# Nanobody design against a Halobacteriales DUF7344 protein

The nanobody covers a surface of helices and adjoining loops on a DUF7344 domain-containing protein from Halobacteriales, where hydrophobic patches lie among charged side chains. All structures and binding outcomes here come from computation, not measurement.

Target sequence: MSQDQNRGSVSPPNVSEKDVLPIDSESESLDAILRALSDHRRRCICHYLAQSDEAMTVDELAELLAASMTAKTRAVLTSAEIEKTRAELLQMHLPKLTEVGIVAHDADEGVVRLADSPGVEECLRAATSVDLQ

Starting nanobody: QVQLQESGGGLVQPGGSLRLSCAASGRTISNDEVSWFRQAPGKEREFVAVAETRLLPPFYADSVQGRFTVSRDDAKNTVYLQMNSLKPEDTAVYYCAIYLGYSSGEKFGYWGQGTQVTVSS

Here is the predicted structure of the unmutated complex.
Amino acid sequence: MSQDQNRGSVSPPNVSEKDVLPIDSESESLDAILRALSDHRRRCICHYLAQSDEAMTVDELAELLAASMTAKTRAVLTSAEIEKTRAELLQMHLPKLTEVGIVAHDADEGVVRLADSPGVEECLRAATSVDLQ
Amino acid sequence: QVQLQESGGGLVQPGGSLRLSCAASGRTISNDEVSWFRQAPGKEREFVAVAETRLLPPFYADSVQGRFTVSRDDAKNTVYLQMNSLKPEDTAVYYCAIYLGYSSGEKFGYWGQGTQVTVSS
């Protein structure tokens, strides 16, 4: 007596491959990227990094993010506002962005840069286009 | 050597306008964050405005918002402060400076010598 517990997949209808989005490791990676970018603070961080041709220090990123979140300029930010933002950057945002491969954080040099990945670049370009409307 | 030179100050009646210039030599300021400050007699120097950069929009102190506009002309290596609807409390020496926060302890440097603005009826 046999049980057919894995009747296997029935071949999908004869549809074009262009009509069906794959479900594989690349689609799961996109899910992670989009989840990381669902926070506007992390999108601001990526925007600053994209505008720079070079890596940025964590200190400079913290200053820029604090200015953005408080609607202030760096000239009037308090040390407490910068320190709070720096802590959030190091403890929450950079780890999440690094984990999914959006940024690379060199803790020894204290610098951050965008990953050189076409998938990340496309997602950031789209998000920036919507955010700047 | 790097020098910032303010100009365009003068005496003006309340409600009048002036345009200040901050011209740089010895350094191309197109990628710099250039800020305007002012200091009235007996008071501490206070922030007035900062020109936009690629990373940050322009920003204004509450006391001048809507009356002052900052702009830049990178071809002339100059930043401007257009001051409209001037009030007696805008009377001060106006300075420009470059943000140096990247270098640690000194937030601003290359201060100009200042230009006097006097608003009096």

Numbering is sequential along each chain, without an antibody scheme. Residues belong to the nanobody unless marked as the target's. Each design is built on and compared with the reference, the best design so far.

## 1. p.Leu56Val

In CDR2, Leu56 rests against target Leu64, Ala67 and Arg74. Shortening it to valine is predicted to boost binding, and this design becomes the reference. Val56 only grazes target Leu64, Thr73 and Arg74, so the gain may come from CDR3, where Tyr102 now meets target Glu83.

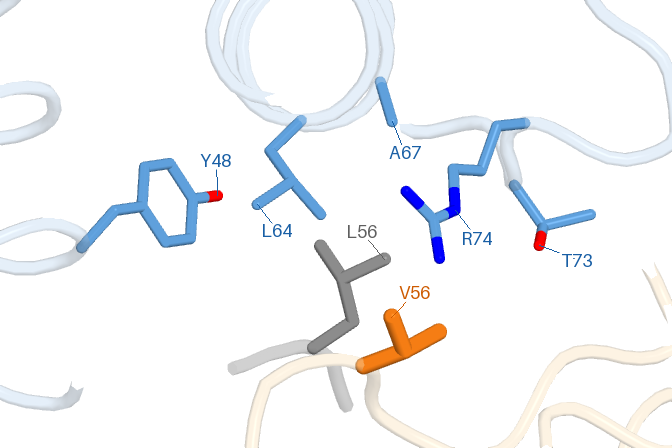
p.Leu56Val near target Leu64, Thr73 and Arg74, with the old side chain gray, the new one orange and target residues blue. Dashes in these pictures mark polar contacts in a single prediction; the text goes by what most predictions agree on, which may be fewer bonds.

## 2. p.Glu33Asp and p.Val56Leu

Glu33 in CDR1 lies against target Arg74 in a salt bridge, while Val56 makes only light contact. The design ranks worse. Asp33 keeps the bridge without the packing, Leu56 reaches target Leu64 and Ala67, and Arg54 loses its hydrogen bond to the target Gln51 backbone. Undoing the previous edit could itself explain the decline.

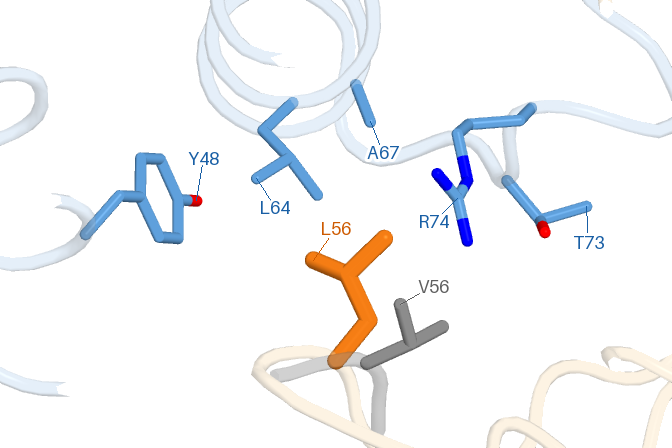
p.Val56Leu beside target Leu64, Ala67 and Arg74.

## 3. p.Arg54Lys and p.Leu55Tyr

In CDR2, Arg54 hydrogen-bonds to the target Gln51 backbone, and Leu55 nestles against target Tyr48, Gln51 and Leu64. The pair is predicted to diminish binding sharply. No reliable complex emerges to show which edit is responsible.

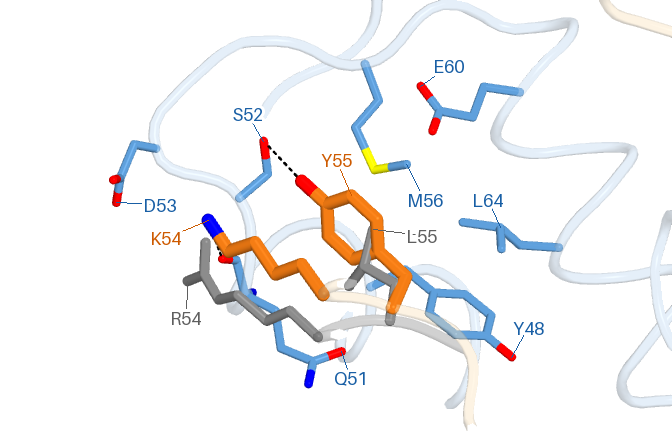
p.Arg54Lys and p.Leu55Tyr near target Tyr48, Gln51 and Leu64.

## 4. p.Glu33Asp and p.Leu55Tyr

These edits shorten the partner of target Arg74 and enlarge the residue touching target Tyr48, Gln51 and Leu64. The result ranks worse. Asp33 retains the salt bridge, but Tyr55 packs against target Gln51 alone, and Arg54 loses its hydrogen bond. The ring may sit poorly in this version of the loop.

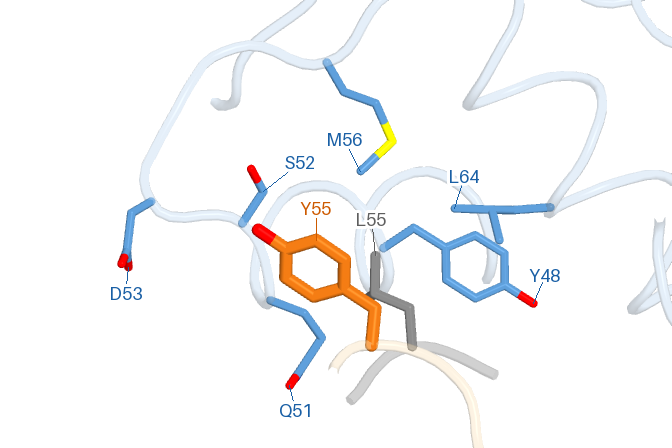
p.Leu55Tyr among target Tyr48, Gln51 and Leu64.

## 5. p.Glu33Ser and p.Phe59Leu

Glu33 pairs with target Arg74, and Phe59 in CDR2 covers target Lys72 and Thr73. This design ranks far worse, with no dependable binding position. Losing the charge, the aromatic ring or both could be the cause.

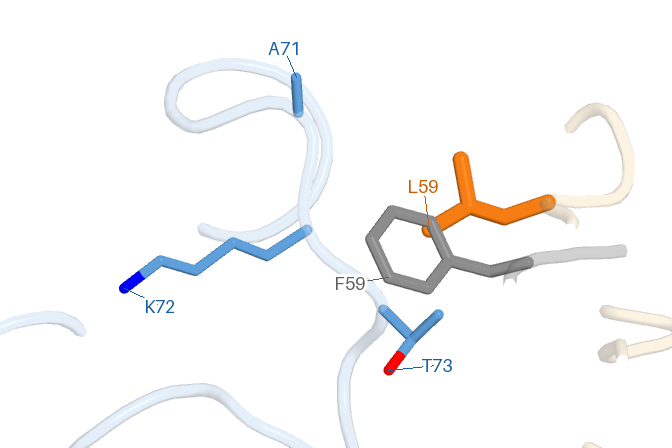
p.Phe59Leu by target Ala71, Lys72 and Thr73.

## 6. p.Leu55Tyr

Leu55, which contacts target Tyr48, Gln51 and Leu64, now changes alone. The edit is predicted to diminish binding greatly and leaves the complex uncertain. In this Val56 background, tyrosine is enough to account for the drop in design 3.

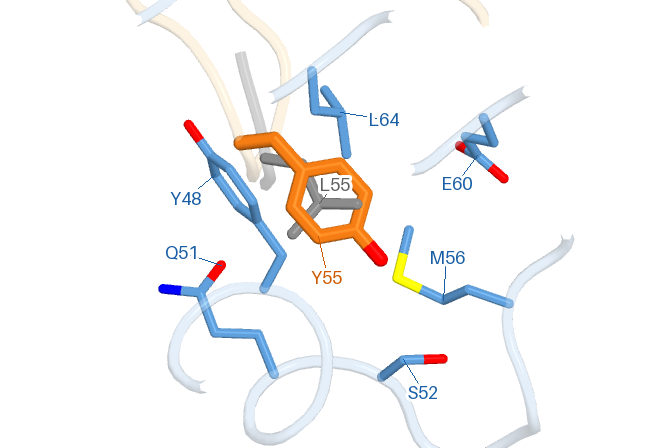
p.Leu55Tyr near target Tyr48, Gln51, Met56 and Leu64.

## 7. p.Arg54Leu and p.Phe108Met

Arg54 bonds to the target Gln51 backbone, and Phe108 in CDR3 leans on target Ala75. The combination ranks far worse and cannot be placed with confidence. Leucine has no side-chain hydrogen-bond donor and methionine has no ring, so either might contribute.

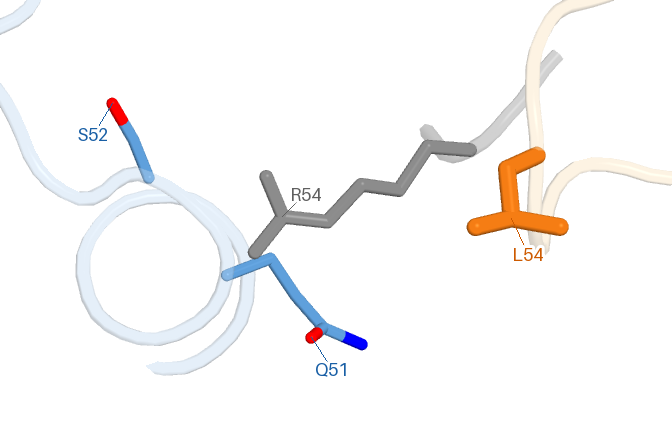
p.Arg54Leu near target Gln51 and Ser52, with the variant laid onto the earlier design's pose.

## 8. p.Leu55Tyr and p.Val56Leu

Leu55 sits against target Tyr48, Gln51 and Leu64, while Val56 skims target Leu64, Thr73 and Arg74. Together the edits are predicted to boost binding, and both enter the reference. Tyr55 keeps leucine's partners and adds target Met56, while Leu56 packs against target Leu64, Ala67 and Arg74.

Only position 56 separates this design from design 6, so the two positions appear coupled. The longer leucine may hold the loop where the tyrosine ring can fit.

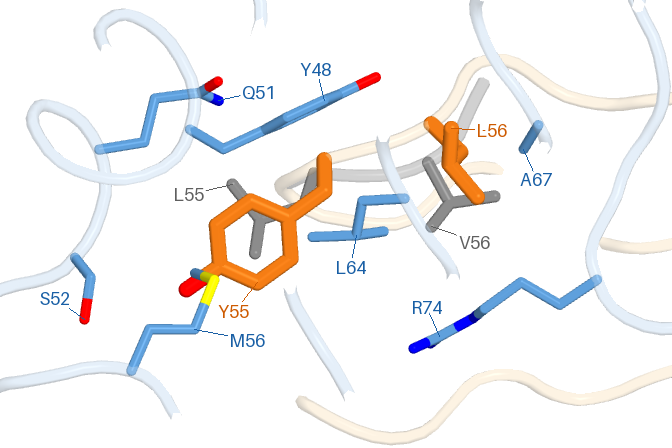
p.Leu55Tyr and p.Val56Leu with target Tyr48, Met56, Leu64 and Ala67.

## 9. p.Arg54His and p.Leu56Met

Arg54 both touches and hydrogen-bonds to target Gln51, and Leu56 lies on target Leu64, Ala67 and Arg74. The design ranks far worse, and its placement is unresolved. Histidine's shorter reach or methionine's unbranched shape may be responsible.

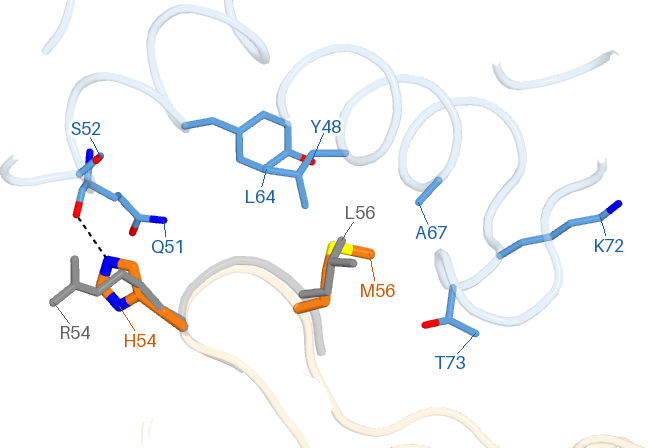
p.Arg54His and p.Leu56Met near target Gln51, Leu64 and Ala67.

## 10. p.Ser35Tyr and p.Tyr102Pro

Ser35 in CDR1 just brushes target Ala75. Tyr102 spans target Asp59, Glu63, Ile82 and Glu83, hydrogen-bonding to Glu63 through its backbone and also to Glu83. The edits are predicted to diminish binding.

Tyr35 gains hydrogen bonds to target Thr73 and the backbone of target Arg74 and Ala75, but framework Phe47 loses target Ala75 and Val76. Pro102, lacking a backbone NH and a hydroxyl, merely rests on target Asp59, Glu60 and Glu63. The losses seem to outweigh the gains.

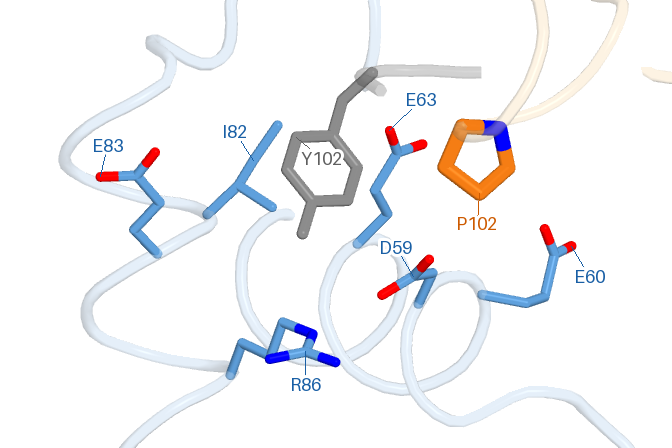
p.Tyr102Pro among target Asp59, Glu63, Ile82 and Glu83.

## 11. p.Ser103Tyr and p.Phe108Arg

In CDR3, Ser103 lightly touches target Asp59, and Phe108 covers target Ala75. With both replaced, the nanobody ranks far worse and has no credible docking. Added bulk at 103 or a charge against the target's alanine could be at fault.

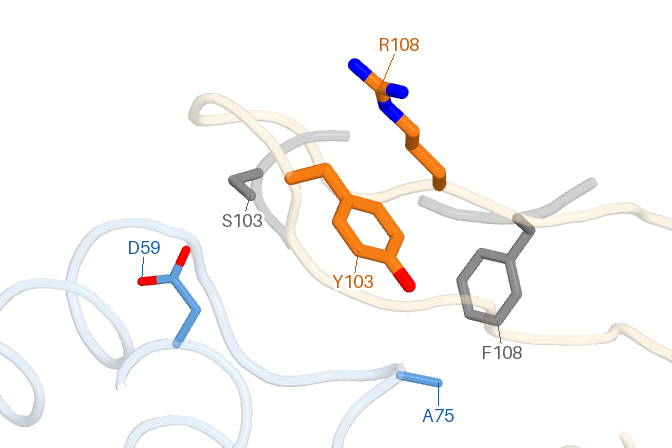
p.Ser103Tyr and p.Phe108Arg near target Asp59 and Ala75.

## 12. p.Leu56Arg and p.Phe108Leu

Leu56 contacts target Leu64, Ala67 and Arg74, and Phe108 contacts target Ala75. These edits are predicted to diminish binding steeply, leaving no trustworthy complex. Arginine would bring positive charge to a hydrophobic patch beside target Arg74, though the lost ring may also matter.

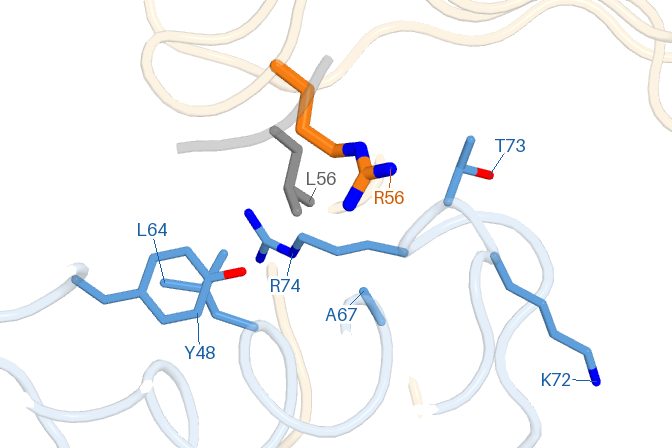
p.Leu56Arg beside target Leu64, Ala67 and Arg74.

## 13. p.Leu56Phe and p.Gly101Tyr

Rings replace Leu56, which meets target Leu64, Ala67 and Arg74, and CDR3's Gly101, which grazes target Glu63. The design ranks far worse, with its orientation in doubt. Crowding at either site, or loss of glycine's flexibility, is plausible.

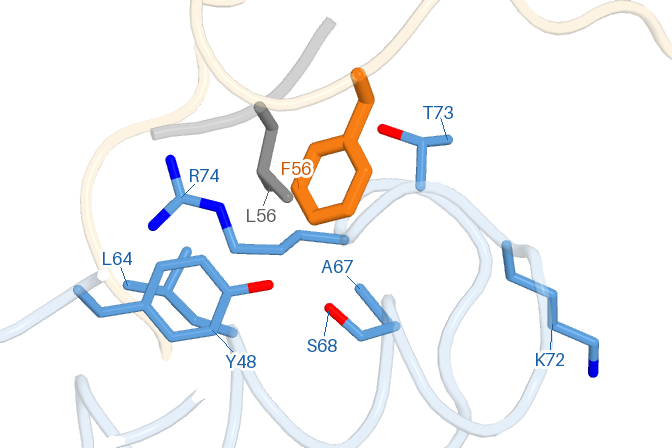
p.Leu56Phe near target Tyr48, Leu64, Ala67 and Arg74.

## 14. p.Tyr102Trp and p.Phe108Trp

Tyr102 bridges target Asp59, Glu63, Ile82 and Glu83, while Phe108 rests on target Ala75. Two tryptophans are predicted to diminish binding severely, and no convincing complex forms. The larger rings may not fit, and position 102 also loses its hydroxyl.

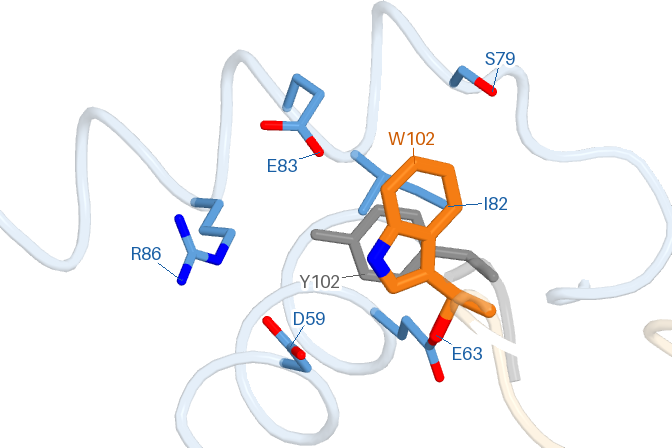
p.Tyr102Trp by target Glu63, Ile82 and Glu83.

## 15. p.Glu33Gln and p.Tyr55Leu

Glu33 forms the salt bridge to target Arg74, and Tyr55 contacts target Tyr48, Gln51, Met56 and Leu64. This design ranks far worse and lacks a reliable placement. It differs only at position 33 from the starting nanobody, which does dock, suggesting that the negative charge matters.

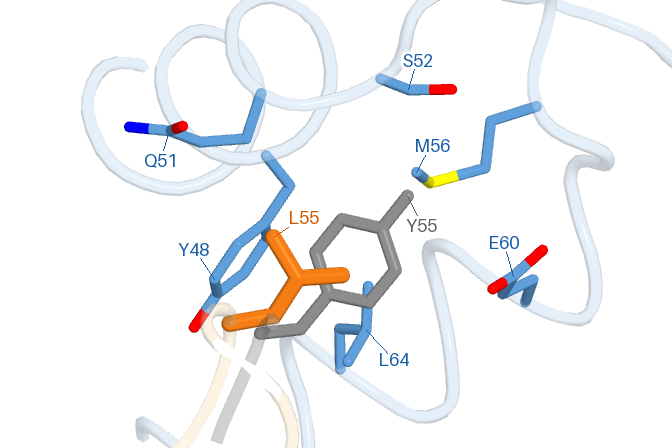
p.Tyr55Leu among target Tyr48, Gln51, Met56 and Leu64.

## 16. p.Arg54Lys and p.Phe59Tyr

Arg54 engages target Gln51, and Phe59 lies across target Lys72, Thr73 and Val76. The pair is predicted to boost binding and joins the reference. Lys54 preserves the target Gln51 contacts and adds a salt bridge to target Asp53, while Tyr59 keeps the same partners. The bridge is a likely explanation, although neither edit is tried alone.

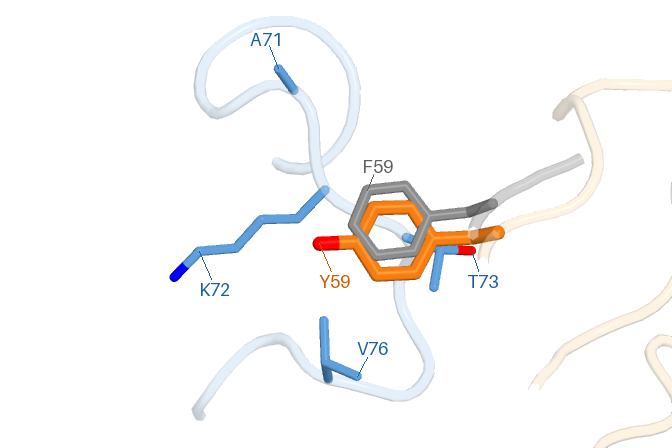
p.Phe59Tyr beside target Lys72, Thr73 and Val76.

## 17. p.Tyr102Phe and p.Phe108Trp

Tyr102 hydrogen-bonds to target Glu63 and Glu83 and touches target Asp59 and Ile82, while Phe108 sits on target Ala75. The design ranks far worse. Phe102 keeps only packing against target Glu63 and Ile82, Trp108 still meets target Ala75, and Lys54 loses its salt bridge. The missing hydroxyl may matter, but Trp108, shared with design 14, is also suspect.

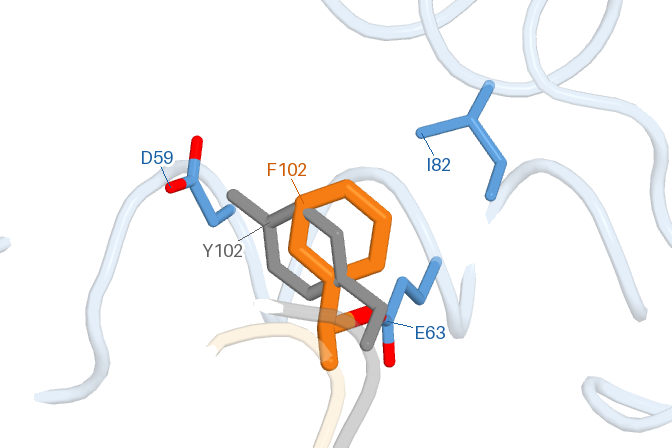
p.Tyr102Phe with target Asp59, Glu63 and Ile82, the old binder laid onto the new pose.

## Final design

Design 16 is the best overall, carrying p.Arg54Lys, p.Leu55Tyr and p.Phe59Tyr relative to the start. It ranks far better than the starting nanobody, and its predicted interface is moderately confident.

Final nanobody: QVQLQESGGGLVQPGGSLRLSCAASGRTISNDEVSWFRQAPGKEREFVAVAETKYLPPYYADSVQGRFTVSRDDAKNTVYLQMNSLKPEDTAVYYCAIYLGYSSGEKFGYWGQGTQVTVSS

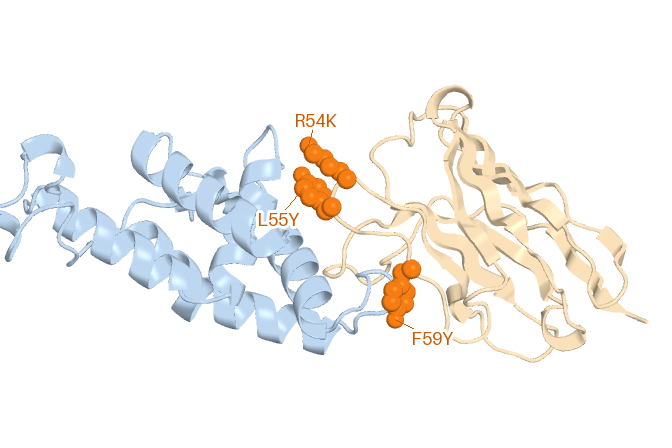
The final complex, with the target pale blue, the binder pale orange and side chains that differ from the start as orange spheres.

## What this target wants

The predictions favor a CDR2 that pairs Tyr55 with Leu56 over the target patch of Tyr48, Met56, Leu64 and Ala67. Beside them, a long positive side chain at 54 reaches target Gln51 and, as lysine, target Asp53. An aromatic residue at 59 covers target Lys72, Thr73 and Val76.

The target's charges call for complementary partners: an acid at 33 for target Arg74, and Tyr99 and Tyr102 hydrogen-bonding to target Glu63, with Tyr102 also reaching target Glu83. Phe47 and Phe108 supply hydrophobic cover for target Ala75.

The predictions disfavor Tyr55 next to Val56 and a neutral residue at 33. They also argue against bulky or charged residues at 56, added rings at 35, 101 or 103, and replacing Tyr102 or Phe108, though those warnings rest on paired edits whose separate effects remain unknown.